Q: The target is an acyl-CoA dehydrogenase from Rhodospirillales, possibly a single domain of it: MVGRSAVIRRQLTLAINAALGDETRYAAKLQAGGDFGAAKLAWAAIAEIRLALGSCASHDDDVYALHLGESLMDKRRDYLDLWDDPDGIGTSSFSRILDLVDSVT

The starting design is an 83-residue minibinder: MSGIEFTEEEEEEIEKIQRIGQEIVDEARETAEEIVEELSELLSEEQKERLKDALVDRIIEVAVDFDMDEFEEFIEEVRRKRR

Predicted structure:
């Protein structure tokens, strides 16, 4: 049982890092192309996810996903327009990460 | 969206990430321009622009992977310090 929680945490971390890498490439390309407004929104989402990961890093493996999910959901409520804009063309990695965390909790 | 207020900690992290992002873009552009300039006599103007764009894109990919490794090290350091 302890081993399963550690495996789940490791797999979750790998998937979240992959999603963060995708979002960072997206934000950097927007910035290189001069779309600074859209880039800032993507950087803000990246920053919030990184802050949540940092705040949850010291938790035990068996409660890690629960606490991370709570932290990300709090941030989603604070930035609802950022995540639920129906007119947005791109999909924010924040929503994908939150869905992933929910799937293991 | 412009009405969203960030805490001081959030603003600091956003500014840090934006600064890193801008440095990555600037380095990629500079490197790409140097490579294209070295090949300038072999390339049309259209070929130069296409090569520059491809190089910038590829350099950004490499630089982003490096930054993710540094963040993982920070996370592990926080875990060690909480003991």
């Amino acid at each position: 049982m302890v081993g399963r929680s550690a495996v789940i945490r490791r797999q979750l971390t790998l998937a979240i890092n992959a999603a963060l890498g995708d979002e960072t490439r997206y934000a950097a390309k927007l910035q290189a192309g001069g779309d600074f407004g859209a880039a800032k929104l993507a950087w803000a989402a990246i920053a919030e996810i990184r802050l949540a990961l940092g705040s949850c890093a010291s938790h035990d493996d068996d409660v890690y996903a629960l606490h991370l999910g709570e932290s990300l959901m709090d941030k989603r409520r604070d930035y609802l327009d950022l995540w639920d804009d129906p007119d947005g063309i791109g999909t924010s990695s924040f929503s994908r990460i939150l869905d992933l965390v929910d799937s293991v909790t | 969206m412009s009405g969203i207020e960030f805490t001081e900690e959030e603003e600091e992290e956003i500014e840090k990430i934006q600064r890193i992002g801008q440095e990555i873009v600037d380095e990629a552009r500079e490197t790409a321009e140097e490579i294209v300039e070295e090949l300038s006599e072999l390339l049309s103007e259209e070929q130069k622009e296409r090569l520059k764009d491809a190089l910038v894109d590829r350099i950004i990919e490499v630089a982003v992977d490096f930054d993710m490794d540094e963040f993982e090290e920070f996370i592990e350091e926080v875990r060690r310090k909480r003991r």

How does it sit?

A: Its first helix lays Ile14 and Ile17 against the target's surface around Trp43, Ala44 and Ala47. Its second runs along the target's Arg25, Ala28 and Lys29, and its third reaches Leu20 and Leu53. These structures and all the binding effects that follow are computed predictions, not measurements.

Q: What happens with glutamate 10 to aspartate, aspartate 57 to asparagine and methionine 68 to aspartate?

A: The mutant is expected to be a weaker binder, with no reliable placement. The mutations shorten the binder's reach to the target's Lys75, remove the charge paired with its Lys29, and put an acid where methionine met its Leu20. Any could be responsible.

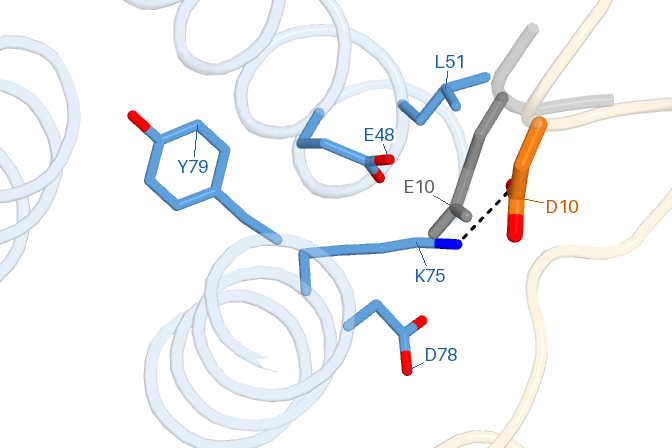
Glutamate 10 to aspartate by target Glu48, Leu51 and Lys75, with the old side chain gray, the new orange and target residues blue. These views use one predicted model apiece and draw its polar contacts as dashes; a bond that most other predictions lack is treated as absent in the text.

Q: And methionine 1 to alanine, aspartate 57 to proline and glutamate 72 to arginine?

A: These are predicted to be damaging, leaving the pose uncertain. Proline gives up the salt bridge to the target's Lys29 and may disrupt the binder's second helix.

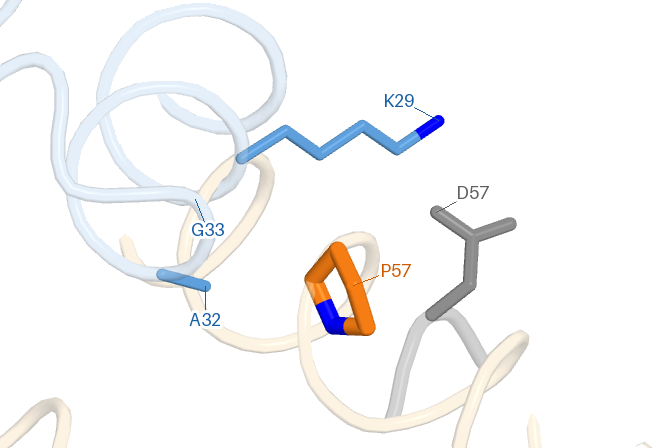
Aspartate 57 to proline, overlaid on the earlier pose near target Lys29.

Q: What about isoleucine 4 to valine, phenylalanine 71 to isoleucine and arginine 79 to methionine?

A: A weaker binder is expected, without a dependable pose. Smaller side chains replace those touching the target's Tyr79 and Leu53, and methionine cannot keep the salt bridge to its Asp61.

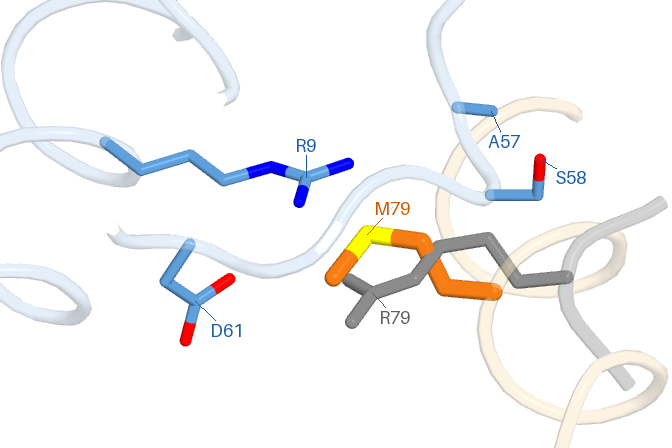
Arginine 79 to methionine near target Arg9 and Asp61.

Q: Glutamine 22 to glutamate with isoleucine 60 to leucine?

A: The pair is predicted to be damaging, and no clear binding mode emerges. Glutamate lacks the donor group glutamine could offer the target's Gln31, while leucine changes the shape presented to its Ala28. The starting sequence remains the working design.

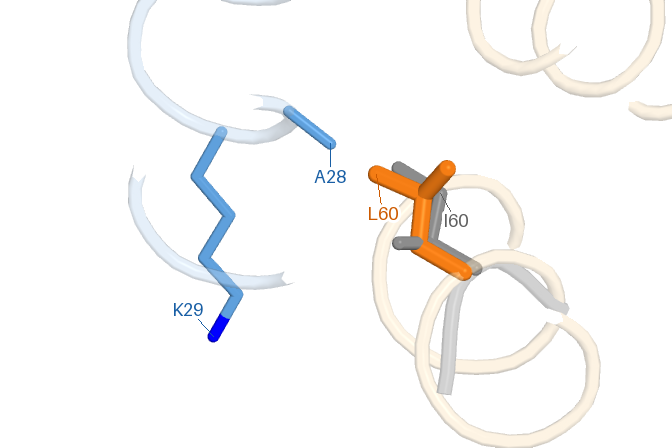
Isoleucine 60 to leucine beside target Ala28 and Lys29.

Q: How about serine 2 to asparagine and arginine 29 to lysine?

A: This is expected to be a much stronger binder, and becomes the working design. The mutated residues explain little: position 2 still has no lasting contact, and lysine hydrogen-bonds to the target's Ala32 backbone as arginine did. Elsewhere, the target's Arg50 gains a salt bridge with binder Asp67 and is no longer near binder Lys16, which may help.

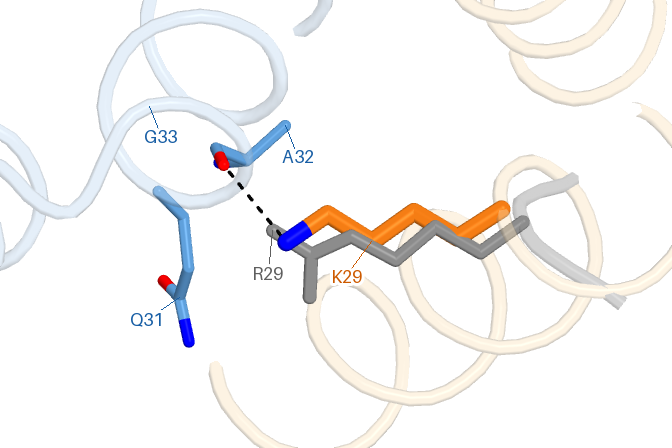
Arginine 29 to lysine beside target Gln31 and Ala32.

Q: From there, phenylalanine 6 to tyrosine and valine 64 to histidine?

A: They are predicted to be very damaging, with the placement unresolved. The binder's Phe6 only grazed the target, but its Val64 rested against target Thr24 and Arg25, where a histidine ring may not fit.

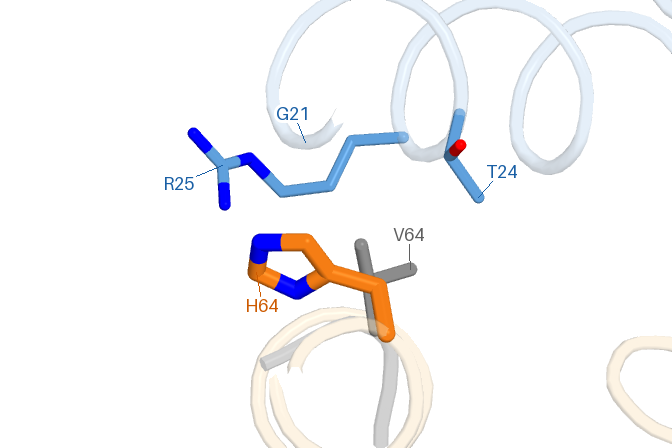
Valine 64 to histidine near target Thr24 and Arg25.

Q: Glutamate 10 to tryptophan, valine 56 to glutamine and arginine 79 to phenylalanine?

A: A far weaker binder is expected, lacking a trustworthy pose. Bulky aromatics replace the residues that formed salt bridges with the target's Lys75 and Asp61, though which mutation matters is unclear.

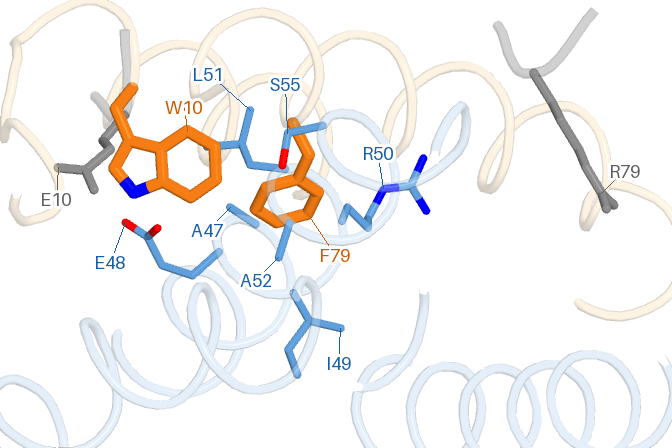
Arginine 79 to phenylalanine and glutamate 10 to tryptophan, overlaid on the earlier pose with target Glu48, Arg50 and Leu51.

Q: What of methionine 1 to leucine, glutamate 13 to tyrosine and lysine 29 to isoleucine?

A: The set is predicted to be highly damaging, and the docking becomes uncertain. Isoleucine has no side-chain donor for the target's Ala32 backbone, and tyrosine may crowd the spot glutamate occupied by its Ala47 and Leu51.

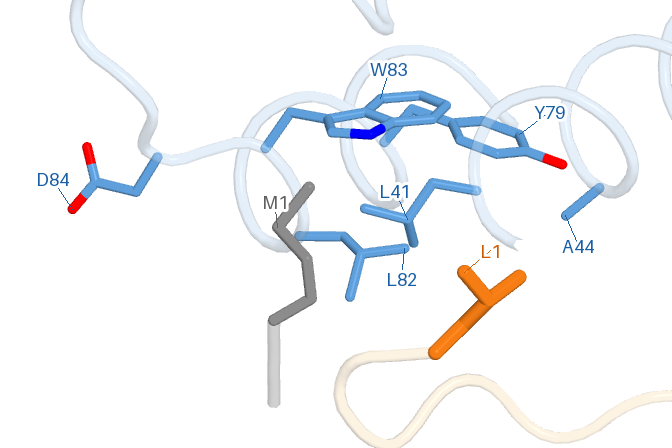
Methionine 1 to leucine, overlaid on the earlier pose near target Leu41 and Leu82.

Q: Glutamate 9 to proline, glutamine 22 to methionine and isoleucine 60 to glutamate?

A: This mutant is expected to be a much weaker binder, with no settled position. Proline may distort the binder's first helix, methionine forgoes the hydrogen bond to target Gln31, and a charge replaces the hydrophobic cover on target Ala28.

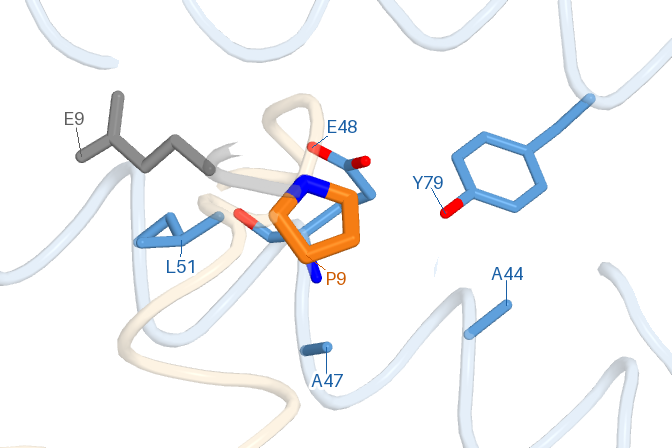
Glutamate 9 to proline, overlaid on the earlier pose near target Leu51.

Q: And glutamate 61 to aspartate, valine 64 to glycine and methionine 68 to isoleucine?

A: Together they are predicted to be advantageous, giving a new working design with a shifted pose. Binder positions 61 and 64, formerly just resting against the target's Arg25, now make backbone hydrogen bonds with it, and Asp61 forms a salt bridge with target Lys29. Glycine's lack of a side chain may allow the closer approach. Position 68 moves from the target's Leu20 area to its Trp43 and Arg50, while binder Phe71 loses its contacts.

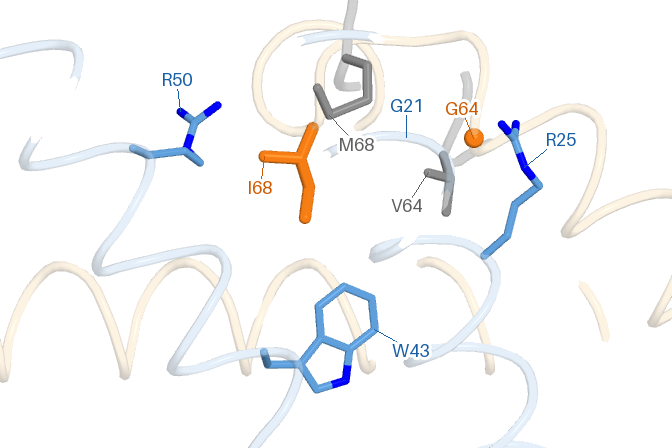
Methionine 68 to isoleucine and valine 64 to glycine, with the old binder overlaid on the new pose by target Arg25, Trp43 and Arg50.

Q: On that background, glutamate 10 to glutamine, isoleucine 60 to asparagine and aspartate 69 to asparagine?

A: The expectation is a far weaker binder that cannot be placed reliably. The acids that paired with the target's Lys75 and Arg50 turn neutral, and a polar group replaces the isoleucine spanning its Arg25, Ala28 and Lys29.

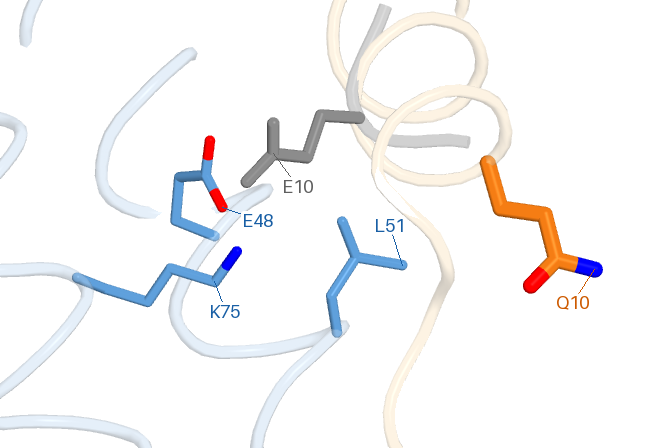
Glutamate 10 to glutamine, overlaid on the earlier pose near target Glu48 and Lys75.

Q: Valine 25 to alanine, lysine 29 to arginine and isoleucine 60 to valine?

A: These are predicted to be severely damaging, and the pose is in doubt. The binder's Val25 and Ile60 both covered the target's Ala28, so trimming them may leave a gap. Restoring arginine could also contribute.

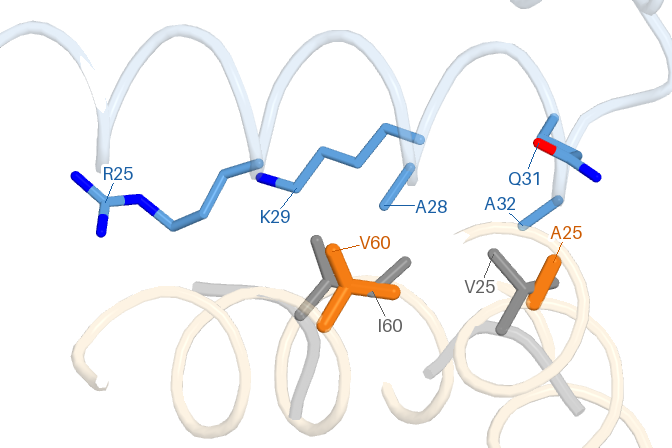
Isoleucine 60 to valine and valine 25 to alanine around target Ala28 and Ala32.

Q: What about glutamate 9 to serine, glutamine 22 to arginine and isoleucine 68 to valine?

A: A much weaker binder is expected, and contact thins at each site. Serine loses the target's Leu51, arginine merely brushes its Gln31 without the hydrogen bond, and valine leaves its Trp43 and scarcely reaches its Arg50.

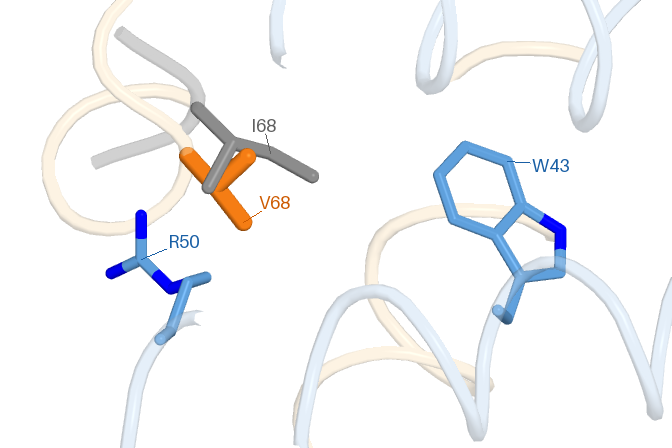
Isoleucine 68 to valine near target Trp43 and Arg50.

Q: Phenylalanine 6 to asparagine, glutamate 13 to methionine and valine 25 to tyrosine?

A: The combination is predicted to be very damaging, with no convincing pose. It removes the ring against the target's Leu82 and a salt bridge to its Arg50, and tyrosine may be too large beside its Ala28 and Ala32.

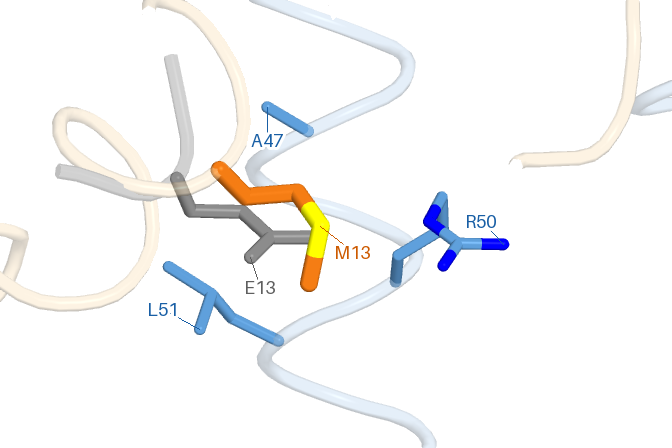
Glutamate 13 to methionine, overlaid on the earlier pose near target Arg50 and Leu51.

Q: How do isoleucine 4 to valine, valine 25 to isoleucine and isoleucine 60 to valine fare?

A: Though chemically mild, they are expected to give a far weaker binder. Binder Ile25 keeps its predecessor's contacts, but Val60 no longer reaches the target's Ala28 or Lys29, and Val4 only skims its Leu82. Hydrogen bonds to the target's Ala32 and Lys40 backbone also vanish, suggesting a looser fit.

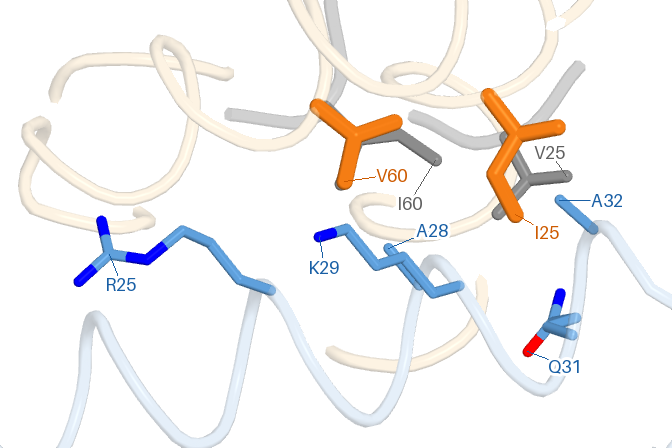
Valine 25 to isoleucine and isoleucine 60 to valine around target Arg25, Ala28 and Ala32.

Q: Glutamate 10 to leucine with isoleucine 17 to leucine?

A: This is predicted to be damaging. Binder Leu10 removes a charge repulsion with the target's Glu48, but also the salt bridge to its Lys75. Binder Leu17 touches the same residues as before, yet neighboring Glu13 and Ile14 lose contact with target Leu51 and Ala47, respectively, perhaps because the helix sits differently.

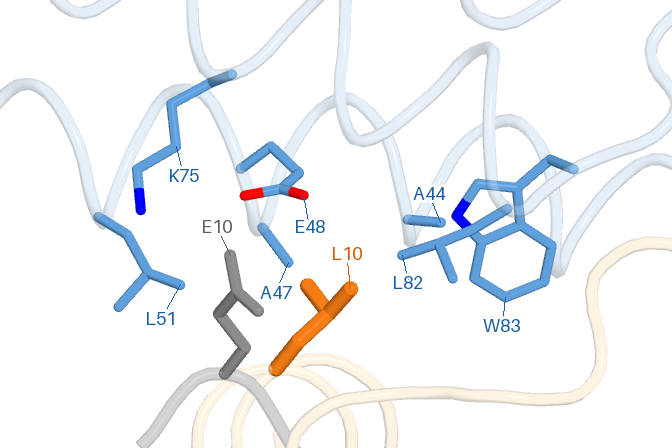
Glutamate 10 to leucine near target Glu48, Leu51 and Lys75.

Q: Valine 25 to alanine and aspartate 69 to leucine?

A: The mutant is expected to be a much weaker binder. Alanine falls short of the target's Ala28, and leucine touches its Arg50 but cannot form aspartate's salt bridge.

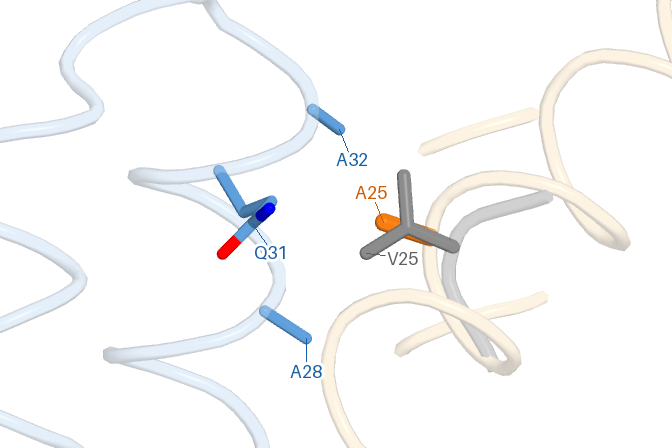
Valine 25 to alanine near target Ala28, Gln31 and Ala32.

Q: Asparagine 2 to serine and isoleucine 14 to phenylalanine?

A: They are predicted to be tolerated, with essentially no change, so the working design stays. Position 2 remains without steady contact. The ring extends beyond the target's Ala44 and Ala47 to its Glu48, Leu82 and Trp83, but losing the salt bridge to its Lys75 and the hydrogen bond to its Lys40 backbone may offset that.

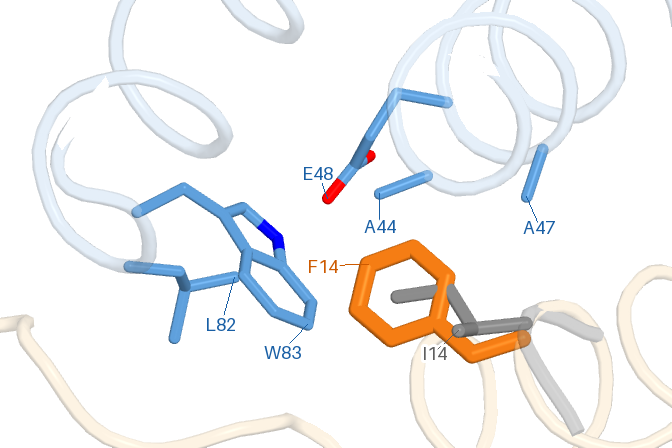
Isoleucine 14 to phenylalanine among target Ala44, Ala47 and Trp83.

Q: And glutamate 10 to leucine, isoleucine 14 to phenylalanine and phenylalanine 71 to isoleucine?

A: A stronger binder is expected, and all three mutations are kept. Binder Phe14 now spreads over the target's Lys40, Trp43, Ala44, Ala47 and Trp83. Leu10 lies against target Glu48 and Leu51, shedding both the repulsion and the Lys75 salt bridge. Position 71, previously without steady contact, just grazes target Thr24. Leu10 and Phe14 each appeared earlier without a predicted gain, so they may work together, or Ile71 may contribute.

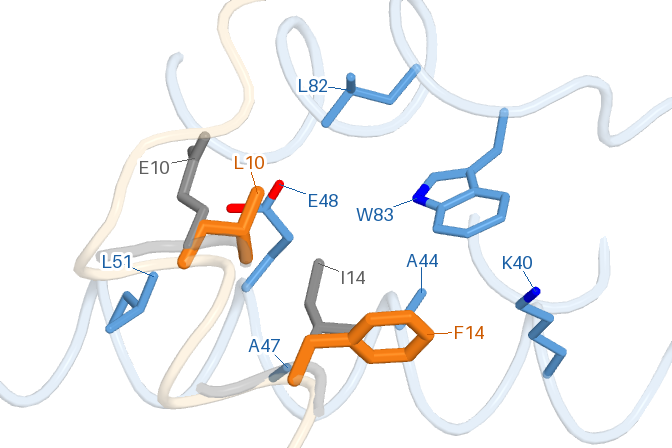
Isoleucine 14 to phenylalanine and glutamate 10 to leucine near target Ala47, Glu48 and Trp83.

Q: Which design is best overall?

A: That mutant, expected to be a far stronger binder than the start, with a confidently modelled interface: MNGIEFTEELEEEFEKIQRIGQEIVDEAKETAEEIVEELSELLSEEQKERLKDALVDRIIDVAGDFDIDEIEEFIEEVRRKRR

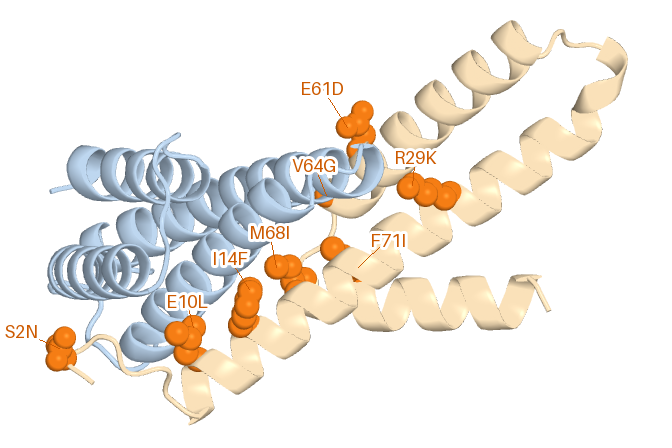
The final complex, with the target pale blue, the binder pale orange and side chains differing from the start as orange spheres.

Q: What does this target want from a binder?

A: The predictions favor hydrophobic side chains at binder positions 10, 14 and 17, covering the target helix from Trp43 to Leu51, with leucine at 10 and phenylalanine at 14 used together. They favor Val25 and Ile60 over the target's Ala28, and Gln22 and Lys29 as hydrogen-bond partners for its Gln31 and Ala32. Acids suit its basic residues: binder Glu13, Asp67 and Asp69 for Arg50, Asp65 for Arg25 and Asp61 for Lys29. Glycine at 64 and isoleucine at 68 accompany the preferred pose.

They disfavor trimming binder positions 25, 60 or 68, neutralizing the acids at 13 or 69, adding bulk at 25 or 64, and putting proline in the helices. Since every mutant combines mutations, these individual preferences remain inferences.